# Side-chain choices at a nanobody interface with a Flavobacteriaceae hydrolase

The target is an alpha/beta hydrolase from Flavobacteriaceae, and the sequence here may be just one domain of it. The site is a hydrophobic patch, mostly on strands, bordered by polar residues from strands, loops and helical segments.

Target sequence: MQLTIQKSKSLLSLIFLFLTFQVVAQDQNLTGSWEGTLTTQGVELPVIFNISKAEGGYSSTMDSPAQGATGIPMDETKVSGNEITILFQQSGIKYVAKLEGDKLQGTFYQAGLELPLKMTKVDK

The binder is a 115-residue nanobody (VHH).

Starting design: QVQLQESGGGLVQAGGSLRLSCAVSGIVSAILGMYWYRQAPGKQRELVAIININGSTDYADSAKGRFTISRDNTKNTVYLQMDNLKPEDTAVYYCNAMGLVGEYWGQGTQVTVSS

Modelled complex:
């Protein structure tokens, strides 16, 4: 009786750990710091999106190294399958990208500007 | 730090032309778009013209066919050529620069169009 109860609790704990491990692994594919460079007309502008898990989904911040700005909160970070959409209404920014392998392949939008933006995750 | 300085405003008769200039200094590489706005007395500030870093342009309906925005990359200067001016074009004209985070404004230049 006592030994059987202990084994049941251990099996239930292993099942819960397995389920939480799978959720954490999915979040790690998109969470982290993603860096890329907007390039046009000989100009290169670095941009960083820092993506994290939040209540009910994802949140993100943006860094603009050229402006000396870090940790700017984005208004929306929406994930659907392998697609991410990031919105920053104050600057009229939208980023739409797909996770393909270890890269985000997407398009940056601002006030009629459309530029390709590929991003890679920084190991930190 | 980006600084914007407008010039070229003044008094002109209806049907005439003016060219506004916006000199840009500081960290110019941080700018993704340049804008001209205007504000007439008692009115809200309104967008007039856009030029993005990729060279694309757009205009408010009131400016189309009469105003032209352009850029001289060697002088870091953006222009607004205003042709066939009308009294309703009378306003303070503002240059604006947009980066990834926030925007920068000039002090404005007065344009007055007499009938």
């Amino acid at each position: 009786m006592q030994l059987t109860i202990q084994k049941s609790k251990s099996l239930l704990s292993l099942i819960f750990l397995f389920l939480t491990f799978q959720v954490v692994a999915q979040d790690q594919n998109l969470t982290g710091s993603w860096e890329g460079t907007l390039t046009t007309q000989g100009v290169e502008l670095p941009v960083i999106f820092n993506i994290s898990k939040a209540e009910g989904g994802y949140s993100s911040t943006m860094d603009s190294p050229a402006q000396g700005a870090t940790g700017i909160p984005m208004d929306e970070t929406k994930v659907s399958g392998n697609e991410i959409t990031i919105l920053f209404q104050q600057s009229g920014i939208k980023y739409v990208a797909k996770l393909e392998g270890d890269k985000l392949q997407g398009t940056f939008y601002q006030a009629g500007l459309e530029l390709p933006l590929k991003m890679t995750k920084v190991d930190k | 730090q980006v600084q914007l300085q407008e010039s070229g405003g003044g008094l002109v008769q209806a049907g005439g032309s003016l060219r506004l200039s916006c000199a840009v200094s500081g960290i110019v590489s941080a700018i993704l778009g340049m804008y001209w706005y205007r504000q007439a007395p008692g009115k809200q500030r309104e967008l007039v013209a856009i030029i993005n870093i990729n060279g694309s342009t757009d205009y408010a309906d009131s400016a189309k066919g009469r105003f032209t925005i352009s850029r001289d990359n060697t002088k870091n200067t953006v222009y607004l050529q205003m042709d066939n001016l009308k009294p309703e074009d009378t306003a303070v004209y503002y240059c604006n620069a947009m980066g990834l985070v926030g925007e920068y404004w000039g002090q404005g230049t007065q344009v007055t169009v007499s009938s």

Numbering is sequential along each chain and follows no antibody scheme. All structures and effects here come from comparing computed models, and none is measured. Each candidate carries a substitution in the binder and is judged against the incumbent, the best design so far.

## CDR3 and CDR1 at the hydrophobic patch

Let's talk about V101S. Val101, in CDR3, rests against target Ile72 and hydrogen-bonds through its backbone to target Gln67. The substitution is predicted to hurt binding badly. No reliable pose emerges, so any reason is an inference: a small polar serine probably cannot replace valine's hydrophobic contact with Ile72.

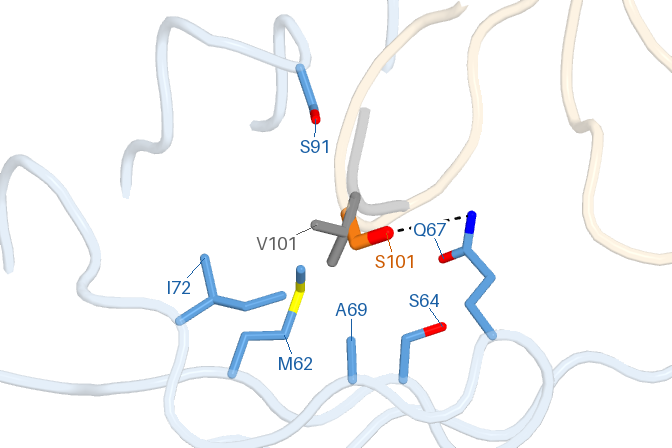
V101S near target Gln67, Ile72 and Ser91, with the old side chain gray, the new one orange and target residues blue. Throughout, dashed lines are the polar contacts of just the one model drawn; the discussion ignores those that don't recur across predictions.

L100W changes the neighboring residue. Leu100 sits among target Leu45, Val47, Met62, Ser64 and Phe108, while its backbone bonds to target Gln67 and Ser91. Relative to the incumbent, tryptophan makes the predicted interaction far weaker. The model cannot place this binder with confidence. A rigid indole may be too big for the pocket that leucine occupies.

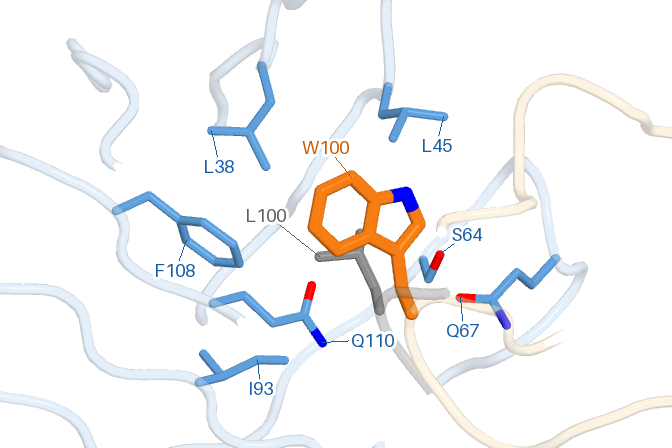
L100W with target Leu45, Ile93, Phe108 and Gln110.

L100Y puts a smaller ring, tipped with a hydroxyl, into leucine's place between target Val47, Met62 and Phe108. The modelled result is a large loss relative to the incumbent. Again there is no trustworthy pose. Ring bulk is a plausible cause, and a hydroxyl would have few partners in such greasy surroundings.

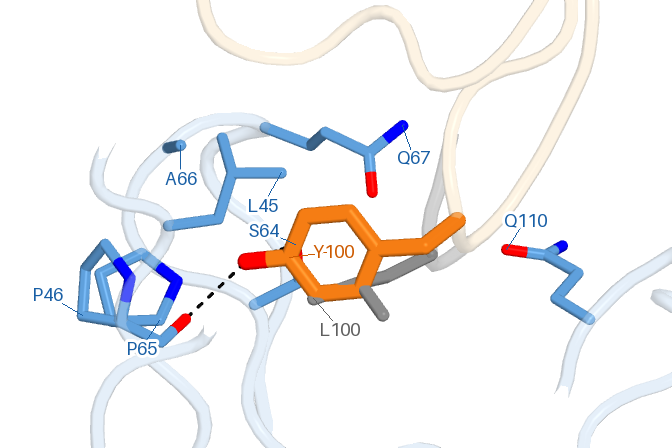
L100Y with target Leu45, Pro46, Ser64 and Gln67.

L32Y moves to CDR1, where Leu32 touches target Leu45, Phe108, Gln110 and Leu113. This variant shows a large loss in predicted affinity. Its placement is too uncertain to read contacts from, but a long, flat tyrosine may fit poorly where a compact leucine lies against the strands.

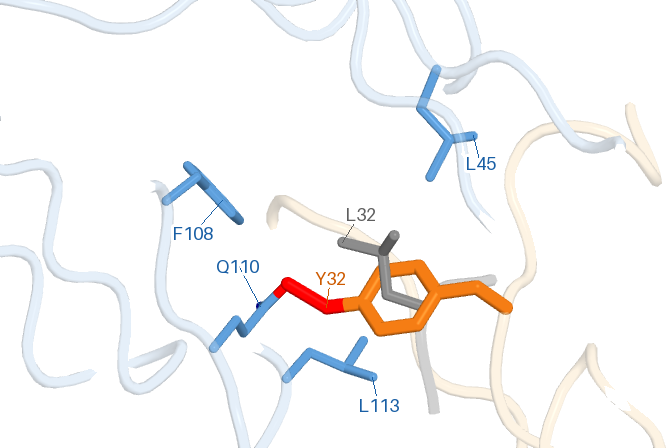
L32Y with target Leu45, Phe108, Gln110 and Leu113.

L100F offers a purely hydrophobic ring to the pocket where Leu100 meets target Leu45, Val47 and Met62. Computed binding is far down against the incumbent, and no dependable pose appears. Since phenylalanine fares poorly too, tyrosine's hydroxyl cannot be the whole explanation. Size and shape are the likelier problem for all three aromatics.

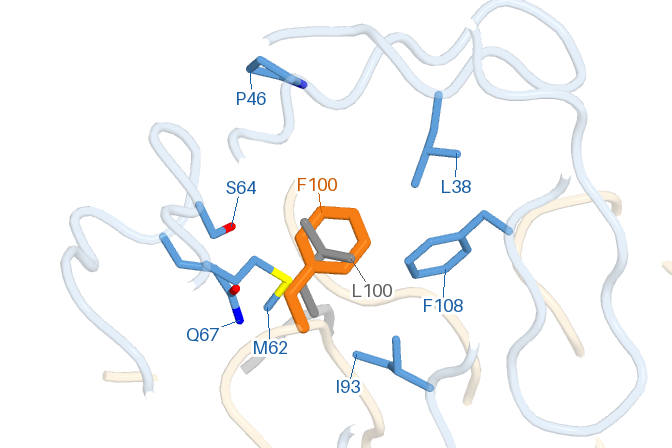
L100F with target Leu38, Met62, Ile93 and Phe108.

## The Gln67 edge and the neighboring loops

Let's talk about G99L. Gly99, in CDR3, has no side chain and contributes a backbone hydrogen bond to target Gln110. Leucine is predicted to help binding greatly, and G99L becomes the incumbent.

Leu99 keeps that bond and lies against target Gln67. Binder Ile27 now touches Gln67 too, and framework Gln1 bonds to its backbone, while binder Leu100 and Tyr104 lose their bonds to it. The gain probably comes from covering more of this glutamine, and replacing glycine may also steady the loop.

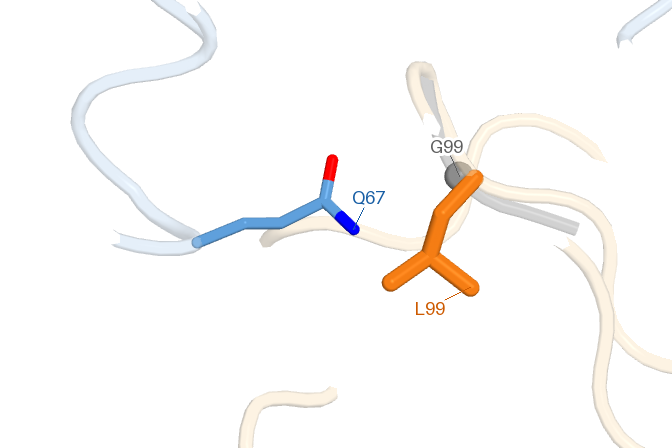
G99L with target Gln67.

N54L alters CDR2, where Asn54 touches target Thr40 and Leu113 and makes a backbone hydrogen bond to target Gln41. Relative to the incumbent, it makes the modelled interaction much weaker. Leu54 retains the packing and reaches target Leu115, but the Gln41 bond disappears. Asparagine tolerates turn geometries that leucine disfavors, so the loop may have shifted.

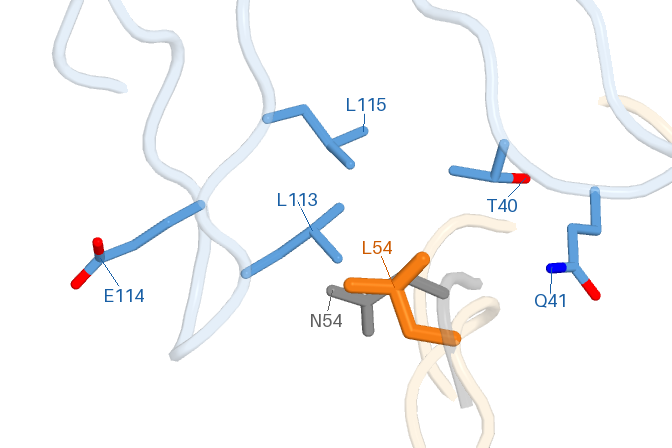
N54L with target Thr40, Gln41, Leu113 and Leu115.

L32W enlarges the leucine lying on target Leu45, Phe108, Gln110 and Leu113. When binding is examined, the prediction is a large loss. Trp32 reaches target Leu38 and Leu115 but leaves Phe108 and Gln110. Binder Asn52 and Leu100 regain hydrogen bonds, yet binder Gln1 and Ile27 leave target Gln67, and Leu100 loses target Met62. The indole seems to unseat the surrounding interface.

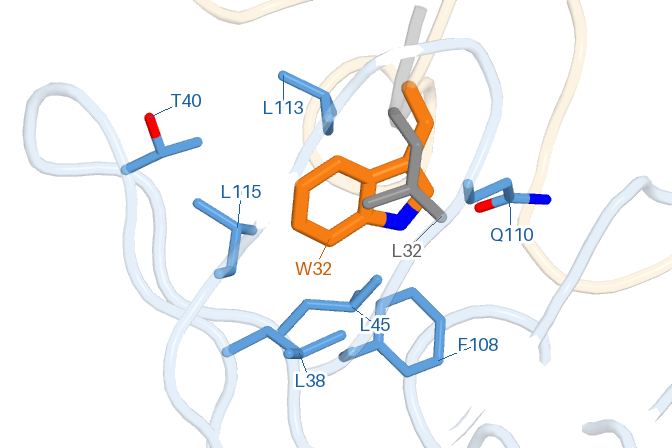
L32W with target Leu38, Leu45, Phe108, Leu113 and Leu115.

S29L replaces a CDR1 serine that only grazes target Val43 and Leu45. The candidate shows a large loss in expected affinity, and the model finds no convincing arrangement for the complex. Nearby hydrophobic residues do not guarantee room for another: leucine may crowd them or disturb the loop's shape.

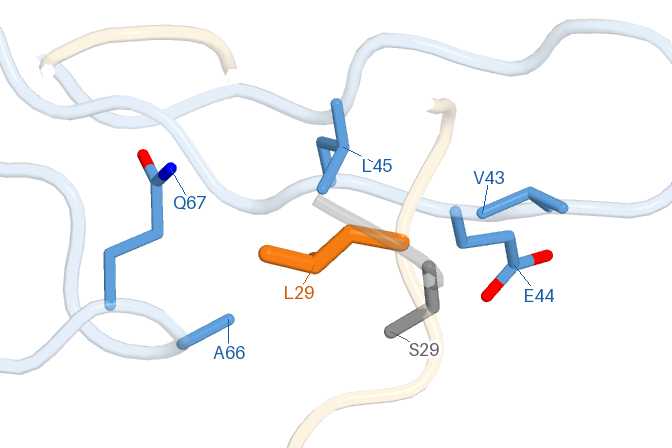
S29L with target Val43, Glu44, Leu45 and Gln67.

## The polar rim and CDR2

M98Q changes a CDR3 methionine that leans on target Ser91. Predicted binding is up against the incumbent, so the substitution is kept and G99L/M98Q takes over.

Gln98 still rests on Ser91 and now hydrogen-bonds to it as well. Binder Tyr35 gains a bond to target Gln110, although binder Leu99 loses its backbone bond there and binder Leu32 loses target Leu113. An amide of roughly methionine's length likely suits a polar neighbor better.

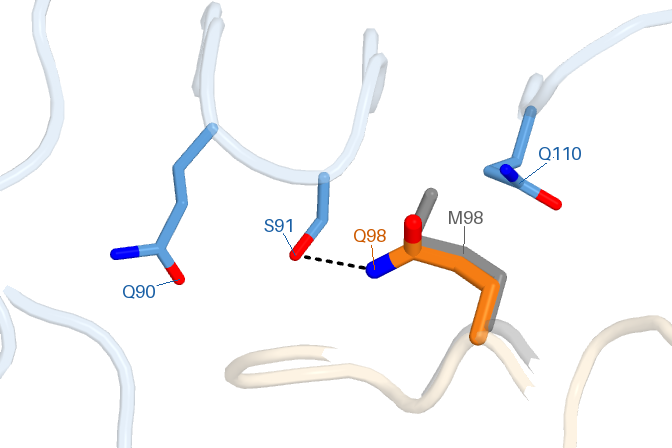
M98Q with target Gln90, Ser91 and Gln110.

Let's talk about N54L on this new background, where Asn54 still contacts target Thr40 and Leu113 and bonds through its backbone to target Gln41. It is predicted to hurt binding severely. As before, leucine adds target Leu115 and gives up Gln41. Binder Tyr35 also loses its bond, and new contacts from binder Leu32, Leu99 and Gly102 do not compensate. The repeat suggests that this loop's geometry matters more than extra hydrophobic surface.

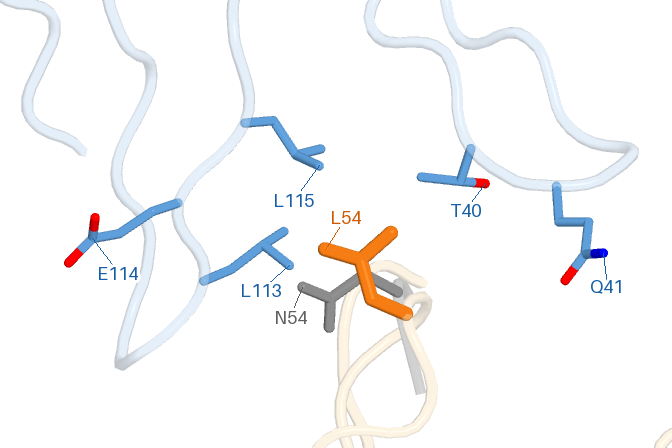
N54L on the G99L/M98Q background, with target Thr40, Gln41, Leu113 and Leu115.

I53S shrinks the adjacent CDR2 residue, which spans target Thr40, Val43 and Leu113. Relative to the incumbent, it makes the computed interaction weaker. Ser53 stays on Thr40 and adds a backbone bond to it, but no longer reaches Val43 or Leu113. Binder Asn54 loses Thr40 and binder Tyr35 loses target Gln110, while binder Leu32 regains Leu113. The new bond apparently does not repay the lost hydrophobic cover.

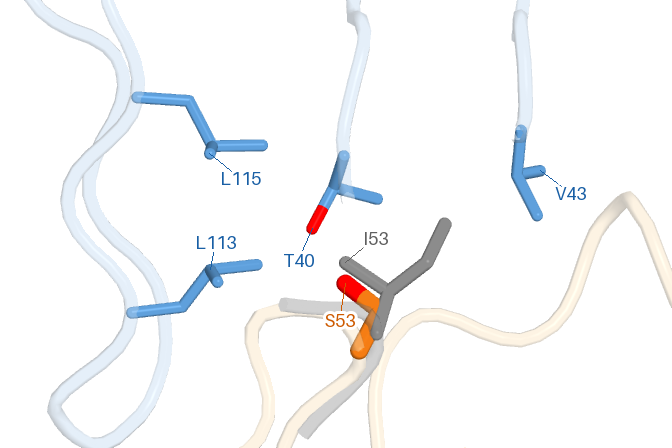
I53S with target Thr40, Val43, Leu113 and Leu115.

Y35E replaces the CDR1 tyrosine that hydrogen-bonds to target Gln110. For this candidate, predicted binding shows a loss relative to the incumbent. Glu35 merely brushes target Ala111, and binder Leu99 recovers its backbone bond to Gln110. Glutamate is probably too short to stand in for tyrosine, and it brings a charge with no evident partner.

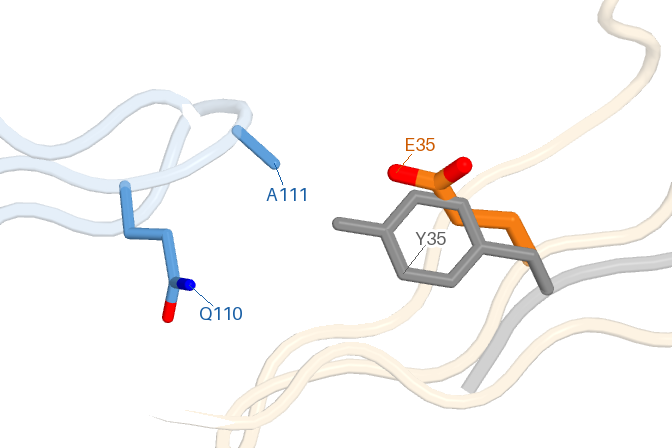
Y35E with target Gln110 and Ala111.

## Side-chain shape in CDR1 and CDR3

L32Y is now tried with G99L/M98Q in place, where Leu32 contacts target Leu45, Phe108 and Gln110. The variant shows a large loss in modelled affinity. This time a pose is available: Tyr32 bonds to Gln110 and touches target Leu113, but leaves Phe108. Binder Ala30 and Leu99 gain contacts, while binder Tyr35 loses Gln110 and binder Leu100 loses target Met62. The ring seems to gain its hydrogen bond at the expense of the central packing.

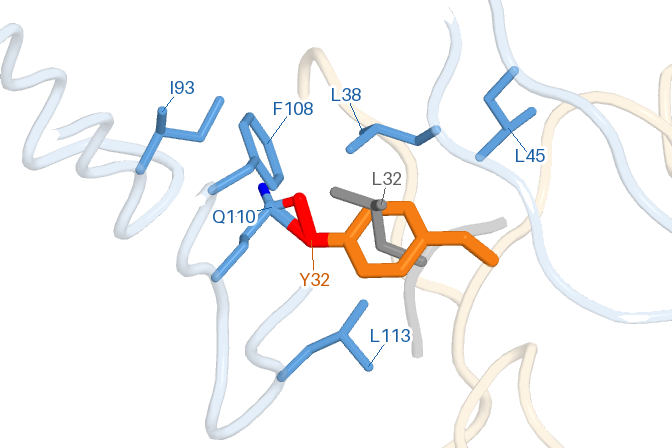
L32Y on the G99L/M98Q background, with target Leu45, Phe108, Gln110 and Leu113.

L32F tests a ring without the hydroxyl in leucine's spot on target Leu45, Phe108 and Gln110. Expected binding is far down against the incumbent. Phe32 keeps Phe108 and Gln110 but trades Leu45 for target Leu113 and Leu115. Binder Leu99 regains its backbone bond, while binder Ile27, Tyr35 and Ile53 lose target Gln67, Gln110 and Leu113, respectively. Aromatic bulk again appears to disturb the neighbors.

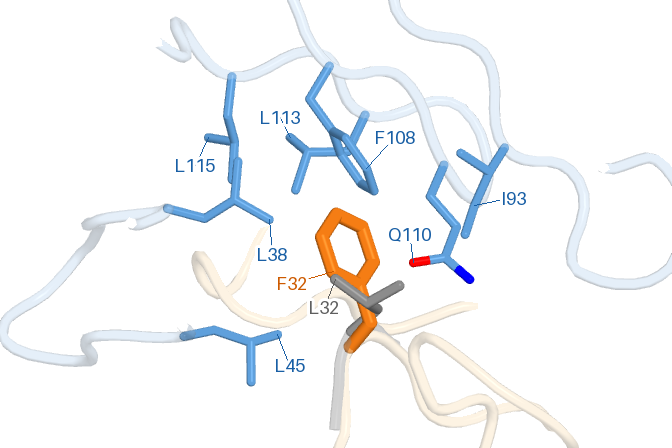
L32F with target Leu45, Phe108, Leu113 and Leu115.

Let's talk about L99V, which shortens the CDR3 leucine lying against target Gln67. It is predicted to hurt binding considerably. Val99 still touches Gln67 and binder Gly102 gains a backbone bond to target Ser91, but binder Ile27 loses Gln67. These modest changes hardly explain so large a drop. Valine's shorter reach, or its branching next to the backbone, may be responsible.

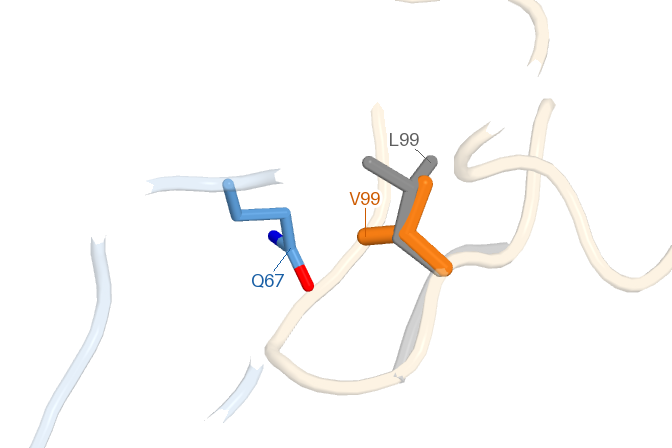
L99V with target Gln67.

L32I swaps the leucine on target Leu45, Phe108 and Gln110 for its isomer. Relative to the incumbent, it makes the predicted interaction weaker, though less so than the aromatics do. Ile32 trades Phe108 for target Leu113, and binder Leu100 loses target Met62. With size unchanged, the position of the branch is the likely cause.

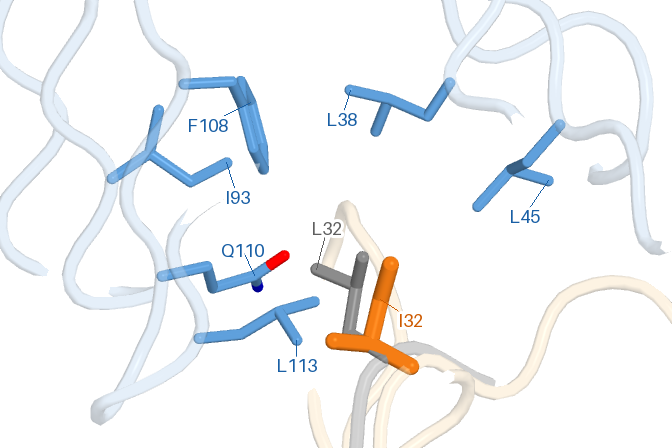
L32I with target Leu45, Phe108, Gln110 and Leu113.

## What this target wants from a binder

The best design overall is G99L/M98Q. It has a confidently modelled interface and is predicted to bind far better than the starting design.

Final design: QVQLQESGGGLVQAGGSLRLSCAVSGIVSAILGMYWYRQAPGKQRELVAIININGSTDYADSAKGRFTISRDNTKNTVYLQMDNLKPEDTAVYYCNAQLLVGEYWGQGTQVTVSS

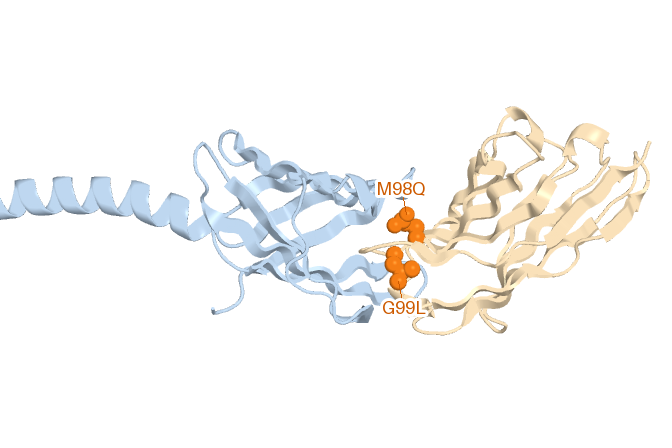
The whole final complex, with the target pale blue, the binder pale orange and the side chains that differ from the start as orange spheres.

At the center, the predictions favor leucine at binder positions 100 and 32. Leu100 fills the pocket formed by target Leu45, Val47, Met62, Ser64 and Phe108, and Leu32 covers the adjoining strand surface. On the flanks, they favor branched hydrophobic residues: binder Val101 against target Ile72, and binder Ile53 across target Thr40, Val43 and Leu113.

Along the rim, binder position 99 does best as leucine, lying on target Gln67, which binder Ile27 and Gln1 also engage. The other rim positions favor hydrogen-bonding side chains: binder Gln98 for target Ser91, binder Tyr35 for target Gln110, and binder Asn54, whose backbone meets target Gln41.

The predictions argue against aromatics at binder positions 32 and 100, serine at 53 or 101, leucine at 29 or 54, and glutamate at 35. Even isoleucine at 32 and valine at 99 carry a predicted cost, so the models favor matching each side chain's shape to its spot over simply adding hydrophobic bulk.